Substitutions in a minibinder against a cytoplasmic-like dynein heavy chain

The target was a cytoplasmic-like dynein heavy chain sequence from Bilateria.

Target sequence: MAKPGYKPGLSKYESQMTGTNCVLEIKDEYILLAEHTEDCRDVHHRQSCQCHVTTICNMRDRAMREAVKSIKKQHLVEVRSMGNPPAMVKLALESVCLLLGENATDWKQIRTVIIRDNFITTIVNFDTNDLTDDIRLKMKQKYLDNPDFNFVNVNRASLACGPLVKWAIAQVNYAEMLNRVDPLRQELKNLERTANTNKLKGEEVNKLISQLEKSIAAYKEEYAMLISQAQAIKTDLANVQGK

Starting binder sequence: SKIETLILLAELALFIMFSPDEGSEKIVEKILKSFPELSPKAVKVVKDFQKGPNKNVSDFWDKAKKAIND

Predicted complex (target, then binder):
């Protein structure tokens, strides 16, 4: 059915939509979204394309949380019942505890966290914005920089721990990139606000220029009329003097 | 602008990190083609990140910033 490393939730979603086009639309969703922006050549096109990419990343974050939610109970019970876990199991669960902000460094402490009834729901509902810079840096230094700390190695040791580590790695990488992108997004919004304000000011100045041009034209017409009147008076005066 | 370009490169990196390798290459290529104003250096940074075995966000960011300033 699914190959090793495939996300089961995505595969199910692709196959369960209506008709054969459902599979193509979801599977090629990334391509279709990018193709919808192919003909746009302005700032709105780029923002729309970036919005689609962000949407797809959010959907995949949800899929990782669904994989954690779908961990089989027997695999969780197996890990919770270990008195002396394999090194990879301890490493994986230690990393999850750190990401959740728990002070758990030995197996006894780690077990107190993972046996909680709400352990899985806490992960599923985890807000990436709650991931502090301190925890993110520790996660990187202790775990992500270790080449043995990856989904394949952990999943081989425990089918419960694989999805947990995959989720944890994704959370740290996502948070790290958001920390770099969010200030730029805010700066871009500020620049757009300033540009719009300047556009409105320019429109106001153009209105004033148009009003002044109309006034000048009216004064020119009035001046021409006064010159004509003066010439007529001058002509009349000459006629009277000649009598 | 440089800010919009850097945000685009960062979002492509996020997409690469969350996507299976098979599906993401076609989409990344389509998106890169939609922005012909991207320098060859910027395109290379994204493609190298996609092909690399280790996804290092700090390394990507440093290279992306250099690519848009050149």
């Amino acid at each position: 059915m699914a190959k090793p490393g495939y996300k089961p939730g995505l595969s199910k979603y692709e196959s369960q939509m209506t008709g054969t086009n459902c599979v193509l639309e979801i599977k090629d969703e990334y391509i279709l979204l990018a193709e919808h922006t192919e003909d746009c050549r302005d700032v709105h096109h780029r923002q729309s394309c970036q919005c689609h990419v962000t949407t797809i990343c959010n959907m995949r974050d949800r899929a990782m949380r669904e994989a954690v939610k779908s961990i089989k109970k027997q695999h969780l019970v197996e890990v919770r019942s270990m008195g002396n876990p394999p090194a990879m199991v301890k490493l994986a669960l230690e990393s999850v505890c750190l990401l959740l902000g728990e002070n758990a460094t030995d197996w006894k402490q780690i077990r107190t966290v993972i046996i909680r009834d709400n352990f899985i729901t806490t992960i599923v509902n985890f807000d990436t914005n709650d991931l502090t810079d301190d925890i993110r840096l520790k996660m990187k230094q202790k775990y992500l920089d270790n080449p043995d700390f990856n989904f394949v190695n952990v999943n081989r040791a425990s089918l419960a721990c694989g999805p947990l580590v995959k989720w944890a790695i994704a959370q740290v990488n996502y948070a790290e990139m958001l920390n770099r992108v969010d200030p730029l997004r805010q700066e871009l919004k500020n620049l757009e606000r300033t540009a719009n304000t300047n556009k409105l000011k320019g429109e106001e100045v153009n209105k004033l220029i148009s009003q002044l041009e109309k006034s000048i034209a009216a004064y020119k017409e009035e001046y021409a009329m006064l010159i004509s009147q003066a010439q007529a008076i001058k002509t009349d005066l000459a006629n009277v003097q000649g009598k | 602008s440089k800010i919009e370009t850097l945000i685009l490169l960062a979002e492509l990196a996020l997409f690469i990190m969350f996507s299976p390798d098979e599906g993401s290459e076609k989409i990344v290529e389509k998106i890169l083609k939609s922005f012909p104003e991207l320098s060859p250096k910027a395109v290379k940074v994204v493609k190298d990140f996609q092909k690399g075995p280790n996804k290092n966000v700090s390394d990507f960011w440093d290279k992306a910033k250099k690519a848009i300033n050149d």

All structures and effects on binding described here were computed with a model, and none was measured.

Step 1. Ile3→Leu and Phe35→Arg, made together in the starting binder, were predicted to be neutral. In the binder's first helix, Ile3 had rested against target Leu184 and Glu187; leucine kept both contacts and also reached Leu188. Binder Phe35, in a loop, had no consistent partner, and arginine only grazed target Cys49. The pose shifted and binder Phe18 met target Asp61, but the starting sequence remained the best design so far.

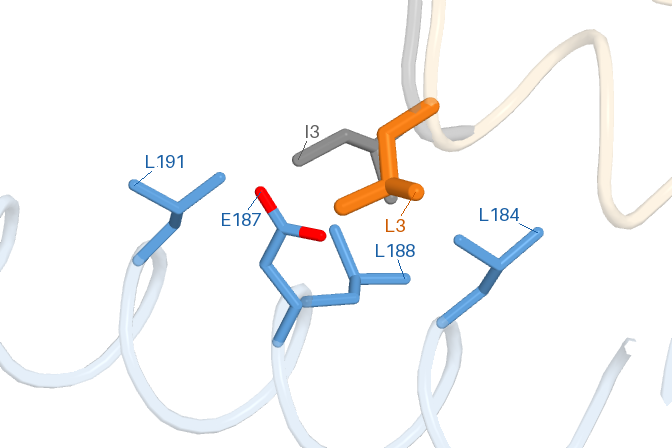
Ile3→Leu with target Leu184, Glu187, Leu188 and Leu191, showing the old side chain in gray, the new one in orange and target residues in blue. Dashes in these pictures mark polar contacts in a single prediction; the text counts only contacts that most of the models share.

Step 2. With Leu14→Lys, predicted affinity decreased sharply. Leu14, in the binder's first helix, had packed against target Tyr174 and Met177, and the model could not place the lysine variant reliably. Burying a charge against aromatic and sulfur-containing side chains is costly, which probably accounted for the loss. Leucine was retained.

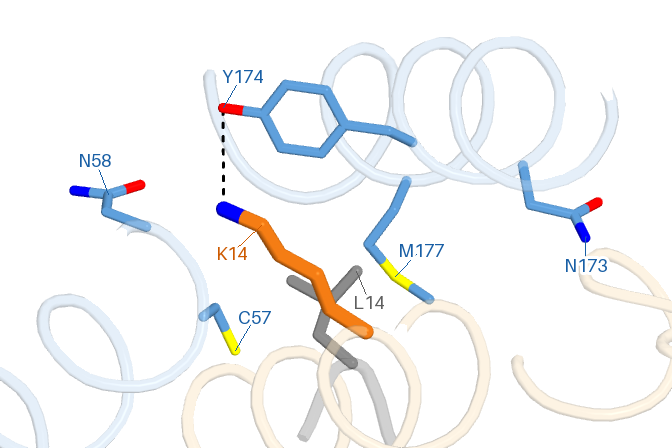
Leu14→Lys with target Cys57, Asn173, Tyr174 and Met177.

Step 3. Leu8→Tyr left predicted affinity essentially unchanged. Neither side chain at this first-helix position made lasting contact with the target, although the binder moved. The aromatic ring apparently found nothing to engage, and it was not kept.

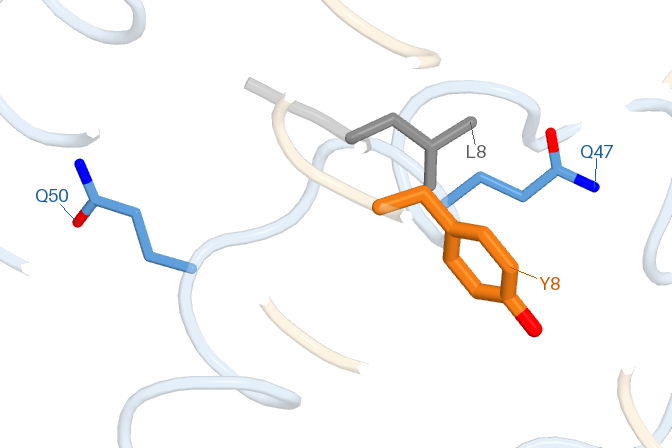
Leu8→Tyr with target Gln47 and Gln50.

Step 4. The binder carrying Phe15→Leu and Met17→Lys was much less likely to bind, by the model. In its first helix, Phe15 had lightly touched target Ile56 and Cys57, while Met17 had lain against target Asn173. The variant gave no dependable pose. Either the loss of the ring or the new charge beside the target helix could have been responsible, and both substitutions were discarded.

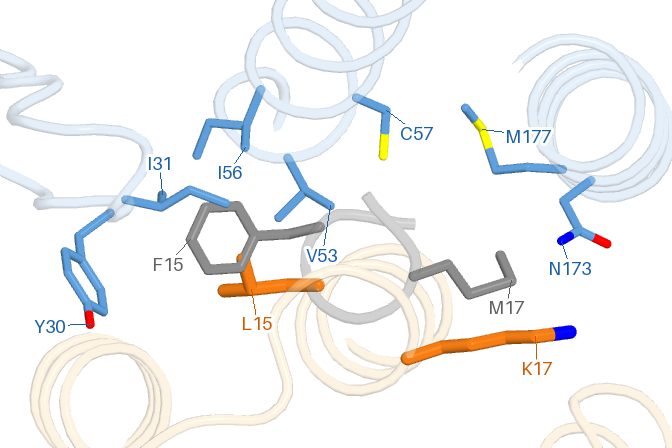
Phe15→Leu and Met17→Lys with target Ile56, Cys57, Asn173 and Met177.

Step 5. Phe18→Val was predicted to be deleterious. At the end of the binder's first helix, the phenylalanine ring had spanned target Arg60, Ala170 and Tyr174. With valine, the arrangement of the complex was uncertain. A short, branched side chain was probably unable to bridge these residues despite being hydrophobic, and Phe18 stayed.

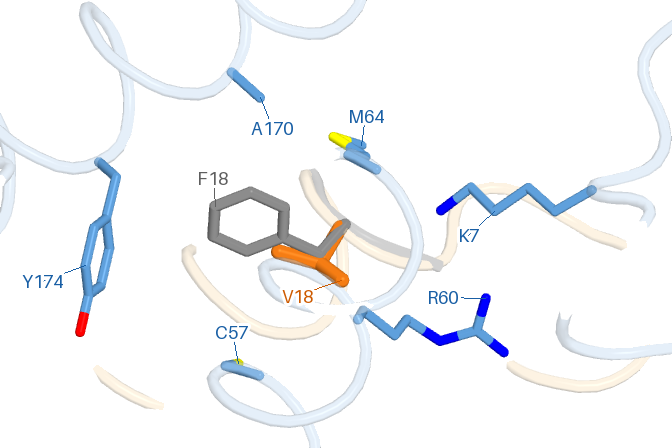
Phe18→Val with target Arg60, Ala170 and Tyr174, with the variant laid onto the earlier design's pose.

Step 6. Lys30→Gly had no appreciable effect on predicted affinity. Lys30, in the binder's second helix, had formed a salt bridge with target Glu35, whereas glycine merely brushed target Thr37. In the shifted pose, binder Ile31 gained packing against target Val53. The salt bridge may have contributed little, or the new packing may have offset its loss. The substitution was not adopted.

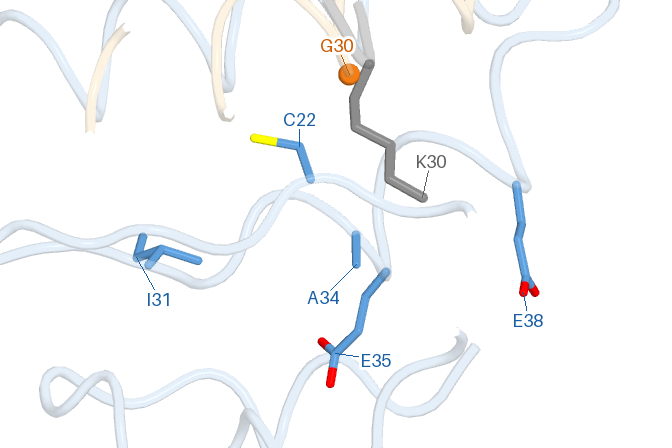
Lys30→Gly with target Cys22, Ile31, Glu35 and Glu38.

Step 7. For Phe35→Tyr, predicted affinity was about the same as that of the best design so far. The pose changed, but this binder loop residue still lacked a stable target contact. The added hydroxyl seemingly had no partner, and phenylalanine was kept.

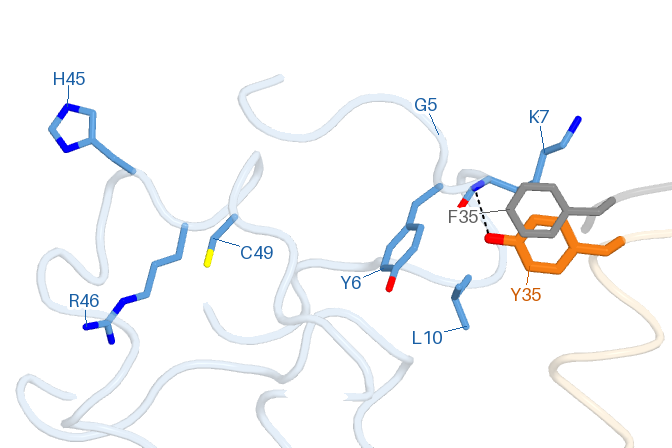
Phe35→Tyr with target Tyr6, Lys7, His45 and Cys49.

Step 8. Lys26→Ile was expected neither to enhance nor to reduce affinity. Neither residue at this position in the binder's second helix engaged the target consistently. As the pose moved, binder Phe15 came against target Arg60 and binder Phe18 against target Asp61. These additions brought no predicted benefit, and the substitution was dropped.

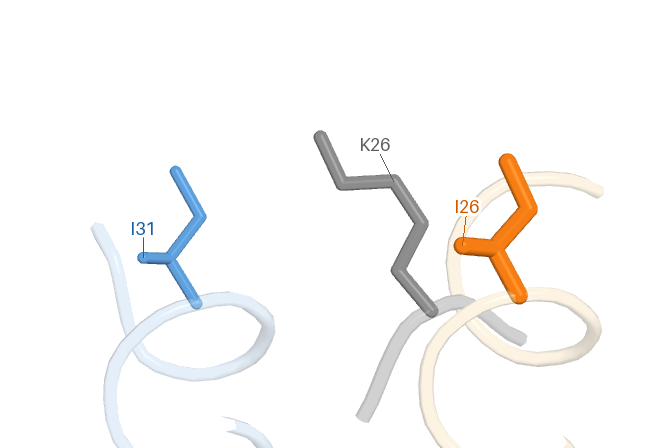
Lys26→Ile with target Ile31.

Step 9. Phe60→Tyr was predicted to be neutral. In the binder's fourth helix, both rings made only marginal contact with target Met177, despite a change of pose. The position appeared to have room for a hydroxyl but no use for it, so Phe60 remained.

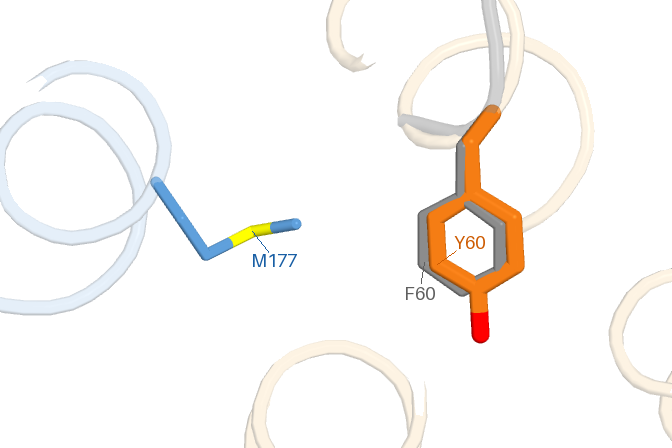
Phe60→Tyr with target Met177, with the old binder laid onto the new pose.

Step 10. When Ala10→Gly was combined with Leu14→Lys, predicted affinity was lower. In the binder's first helix, Ala10 had contacted target Met177, and Leu14 both Tyr174 and Met177. No trustworthy pose was obtained. Lysine alone had been predicted to be deleterious in step 2, making it the likelier cause, and the role of glycine was unresolved. Neither was carried forward.

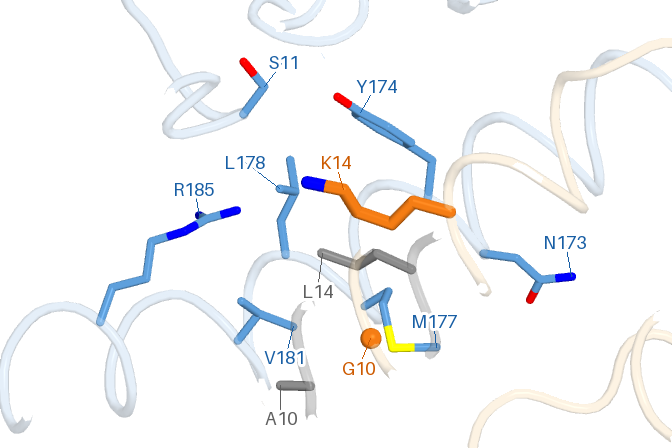
Ala10→Gly and Leu14→Lys with target Tyr174, Met177, Leu178 and Val181.

Step 11. Val57→Asn left the binder about as likely to bind, by the model. Val57, in its fourth helix, had packed against target Glu176 and Met177. Asparagine kept the Glu176 contact, lost Met177 and formed a hydrogen bond to the backbone of target Asn173. The pose also shifted, bringing binder Ile27 onto target Ile56. The gains may have balanced the lost packing, and valine was retained.

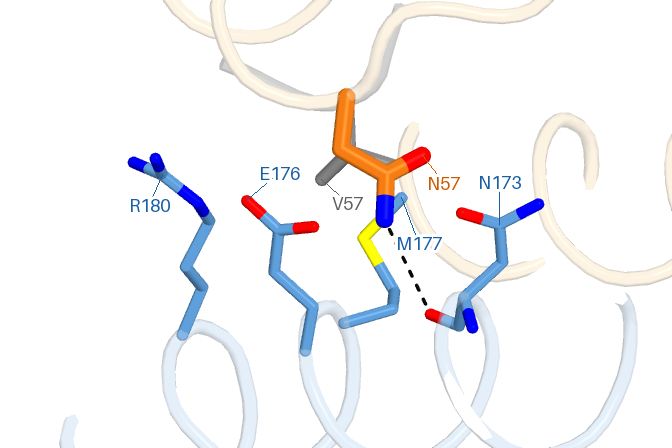
Val57→Asn with target Asn173, Glu176, Met177 and Arg180.

Step 12. Predicted affinity held level with Phe35→Leu. The binder again moved without giving this loop residue a persistent target contact. As with arginine and tyrosine, the side chain seemed to matter little in this background, and the starting sequence was still the best design so far.

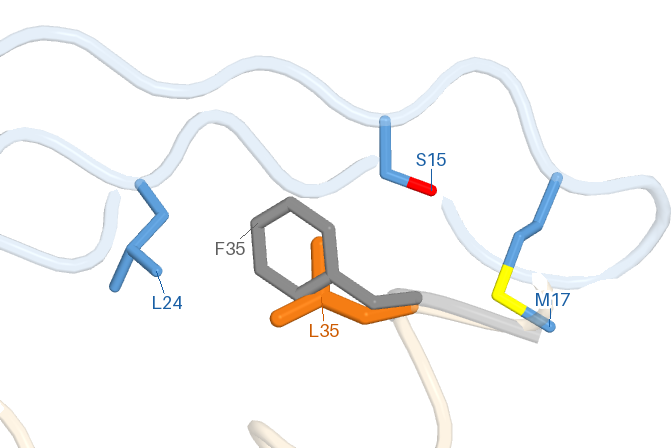
Phe35→Leu with target Ser15, Met17 and Leu24, with the old binder laid onto the new pose.

Step 13. Trp61→Glu was expected to reduce affinity. From the binder's fourth helix, the indole had covered target Met177, Arg180, Val181 and Leu184. The glutamate variant could not be positioned with confidence. Although a carboxylate could in principle pair with Arg180, it probably could not replace a broad ring on this largely nonpolar surface. Trp61 was kept.

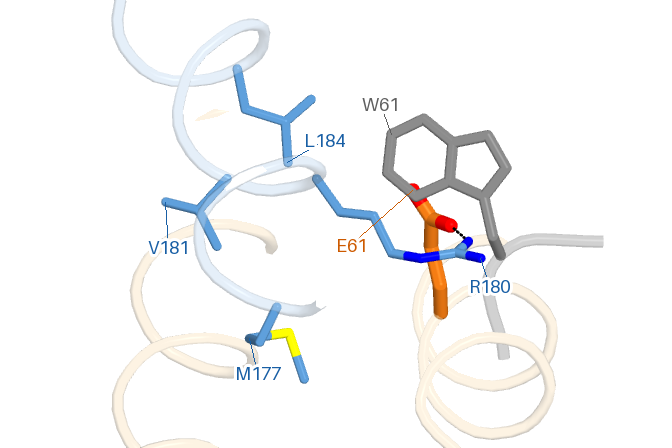
Trp61→Glu with target Met177, Arg180, Val181 and Leu184.

Step 14. With Leu14→Met, predicted affinity increased greatly. Methionine preserved the contacts with target Tyr174 and Met177 and extended to Leu178. The pose shifted: binder Met17 gained target Met177 and binder Ile27 gained target Ile56, while binder Ile3 lost target Leu184. Lysine is also long and flexible but had fared poorly here, so the benefit probably came from combining reach with an uncharged, nonpolar tip. This variant became the best design so far.

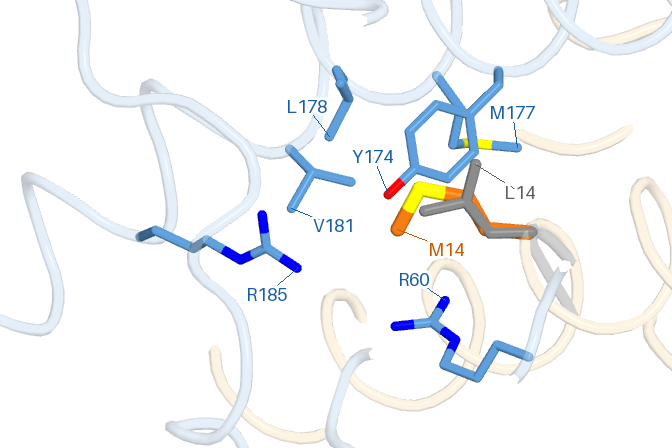
Leu14→Met with target Tyr174, Met177, Leu178 and Val181, with the old binder laid onto the new pose.

Step 15. Ala10→Gly and Met17→Ile, added to the Met14 binder, were together predicted to be beneficial. Ala10 had packed against target Met177, whereas glycine only skimmed Met177 and Val181. Binder Met17 had contacted target Asn173, Tyr174 and Met177; isoleucine kept the first two and exchanged Met177 for Ala170. Binder Ala13 now met target Met177, and binder Met14 reached target Val181. The first helix may have settled more closely against the target, but neither substitution could be credited alone. Both were carried forward.

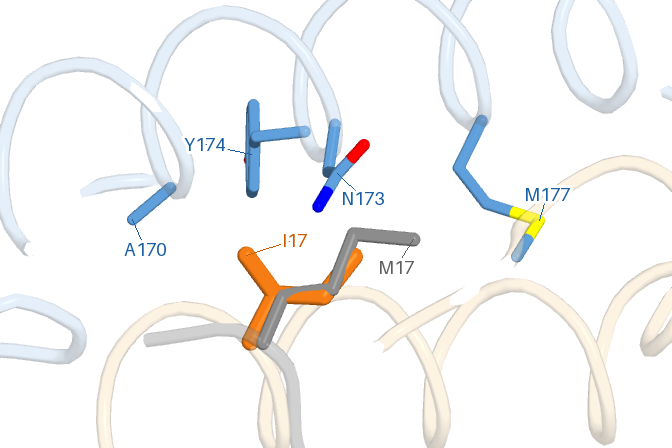
Met17→Ile with target Ala170, Asn173, Tyr174 and Met177.

The best design overall carried Ala10→Gly, Leu14→Met and Met17→Ile. Its predicted affinity was much higher than that of the starting binder, and its interface was modelled with confidence.

Final binder sequence: SKIETLILLGELAMFIIFSPDEGSEKIVEKILKSFPELSPKAVKVVKDFQKGPNKNVSDFWDKAKKAIND

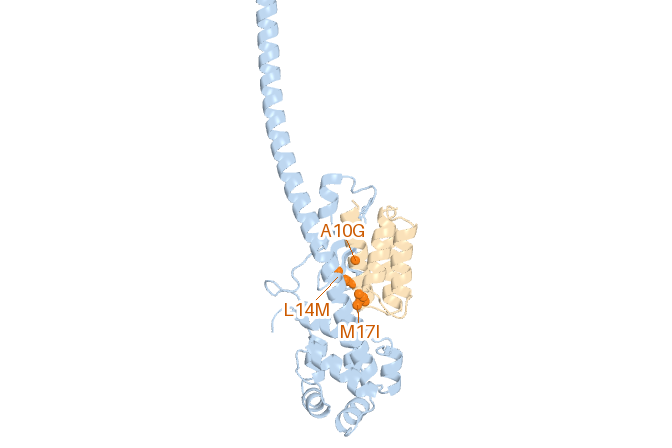
The final complex, with the target in pale blue, the binder in pale orange and side chains that differ from the start as orange spheres.

Overall, the predictions favored nonpolar coverage of the target helix from Ala170 to Leu188. They preferred methionine at binder position 14, against target Tyr174, Met177, Leu178 and Val181, flanked by the large aromatics Phe18 and Trp61. Binder Ile17 fitted against target Ala170, Asn173 and Tyr174, with support only in combination with Gly10. Binder Ile3, Leu6 and Ile7 extended the packing to target Leu184, while binder Glu11 and Ser58 supplied polar partners for target Arg185 and Arg180, respectively.

In the final model, binder Phe15, Ile27, Ile31 and Phe35 also covered a second surface that included target Leu24, Ile31, Ile56 and Cys57. Binder positions 8, 26, 30, 35, 57 and 60 had tolerated substitution, but only in the starting background, and all except 26 contacted the target in the final complex. The predictions argued against lysine at binder position 14, a small side chain such as valine at 18, glutamate at 61, and the combination of Leu15 with Lys17.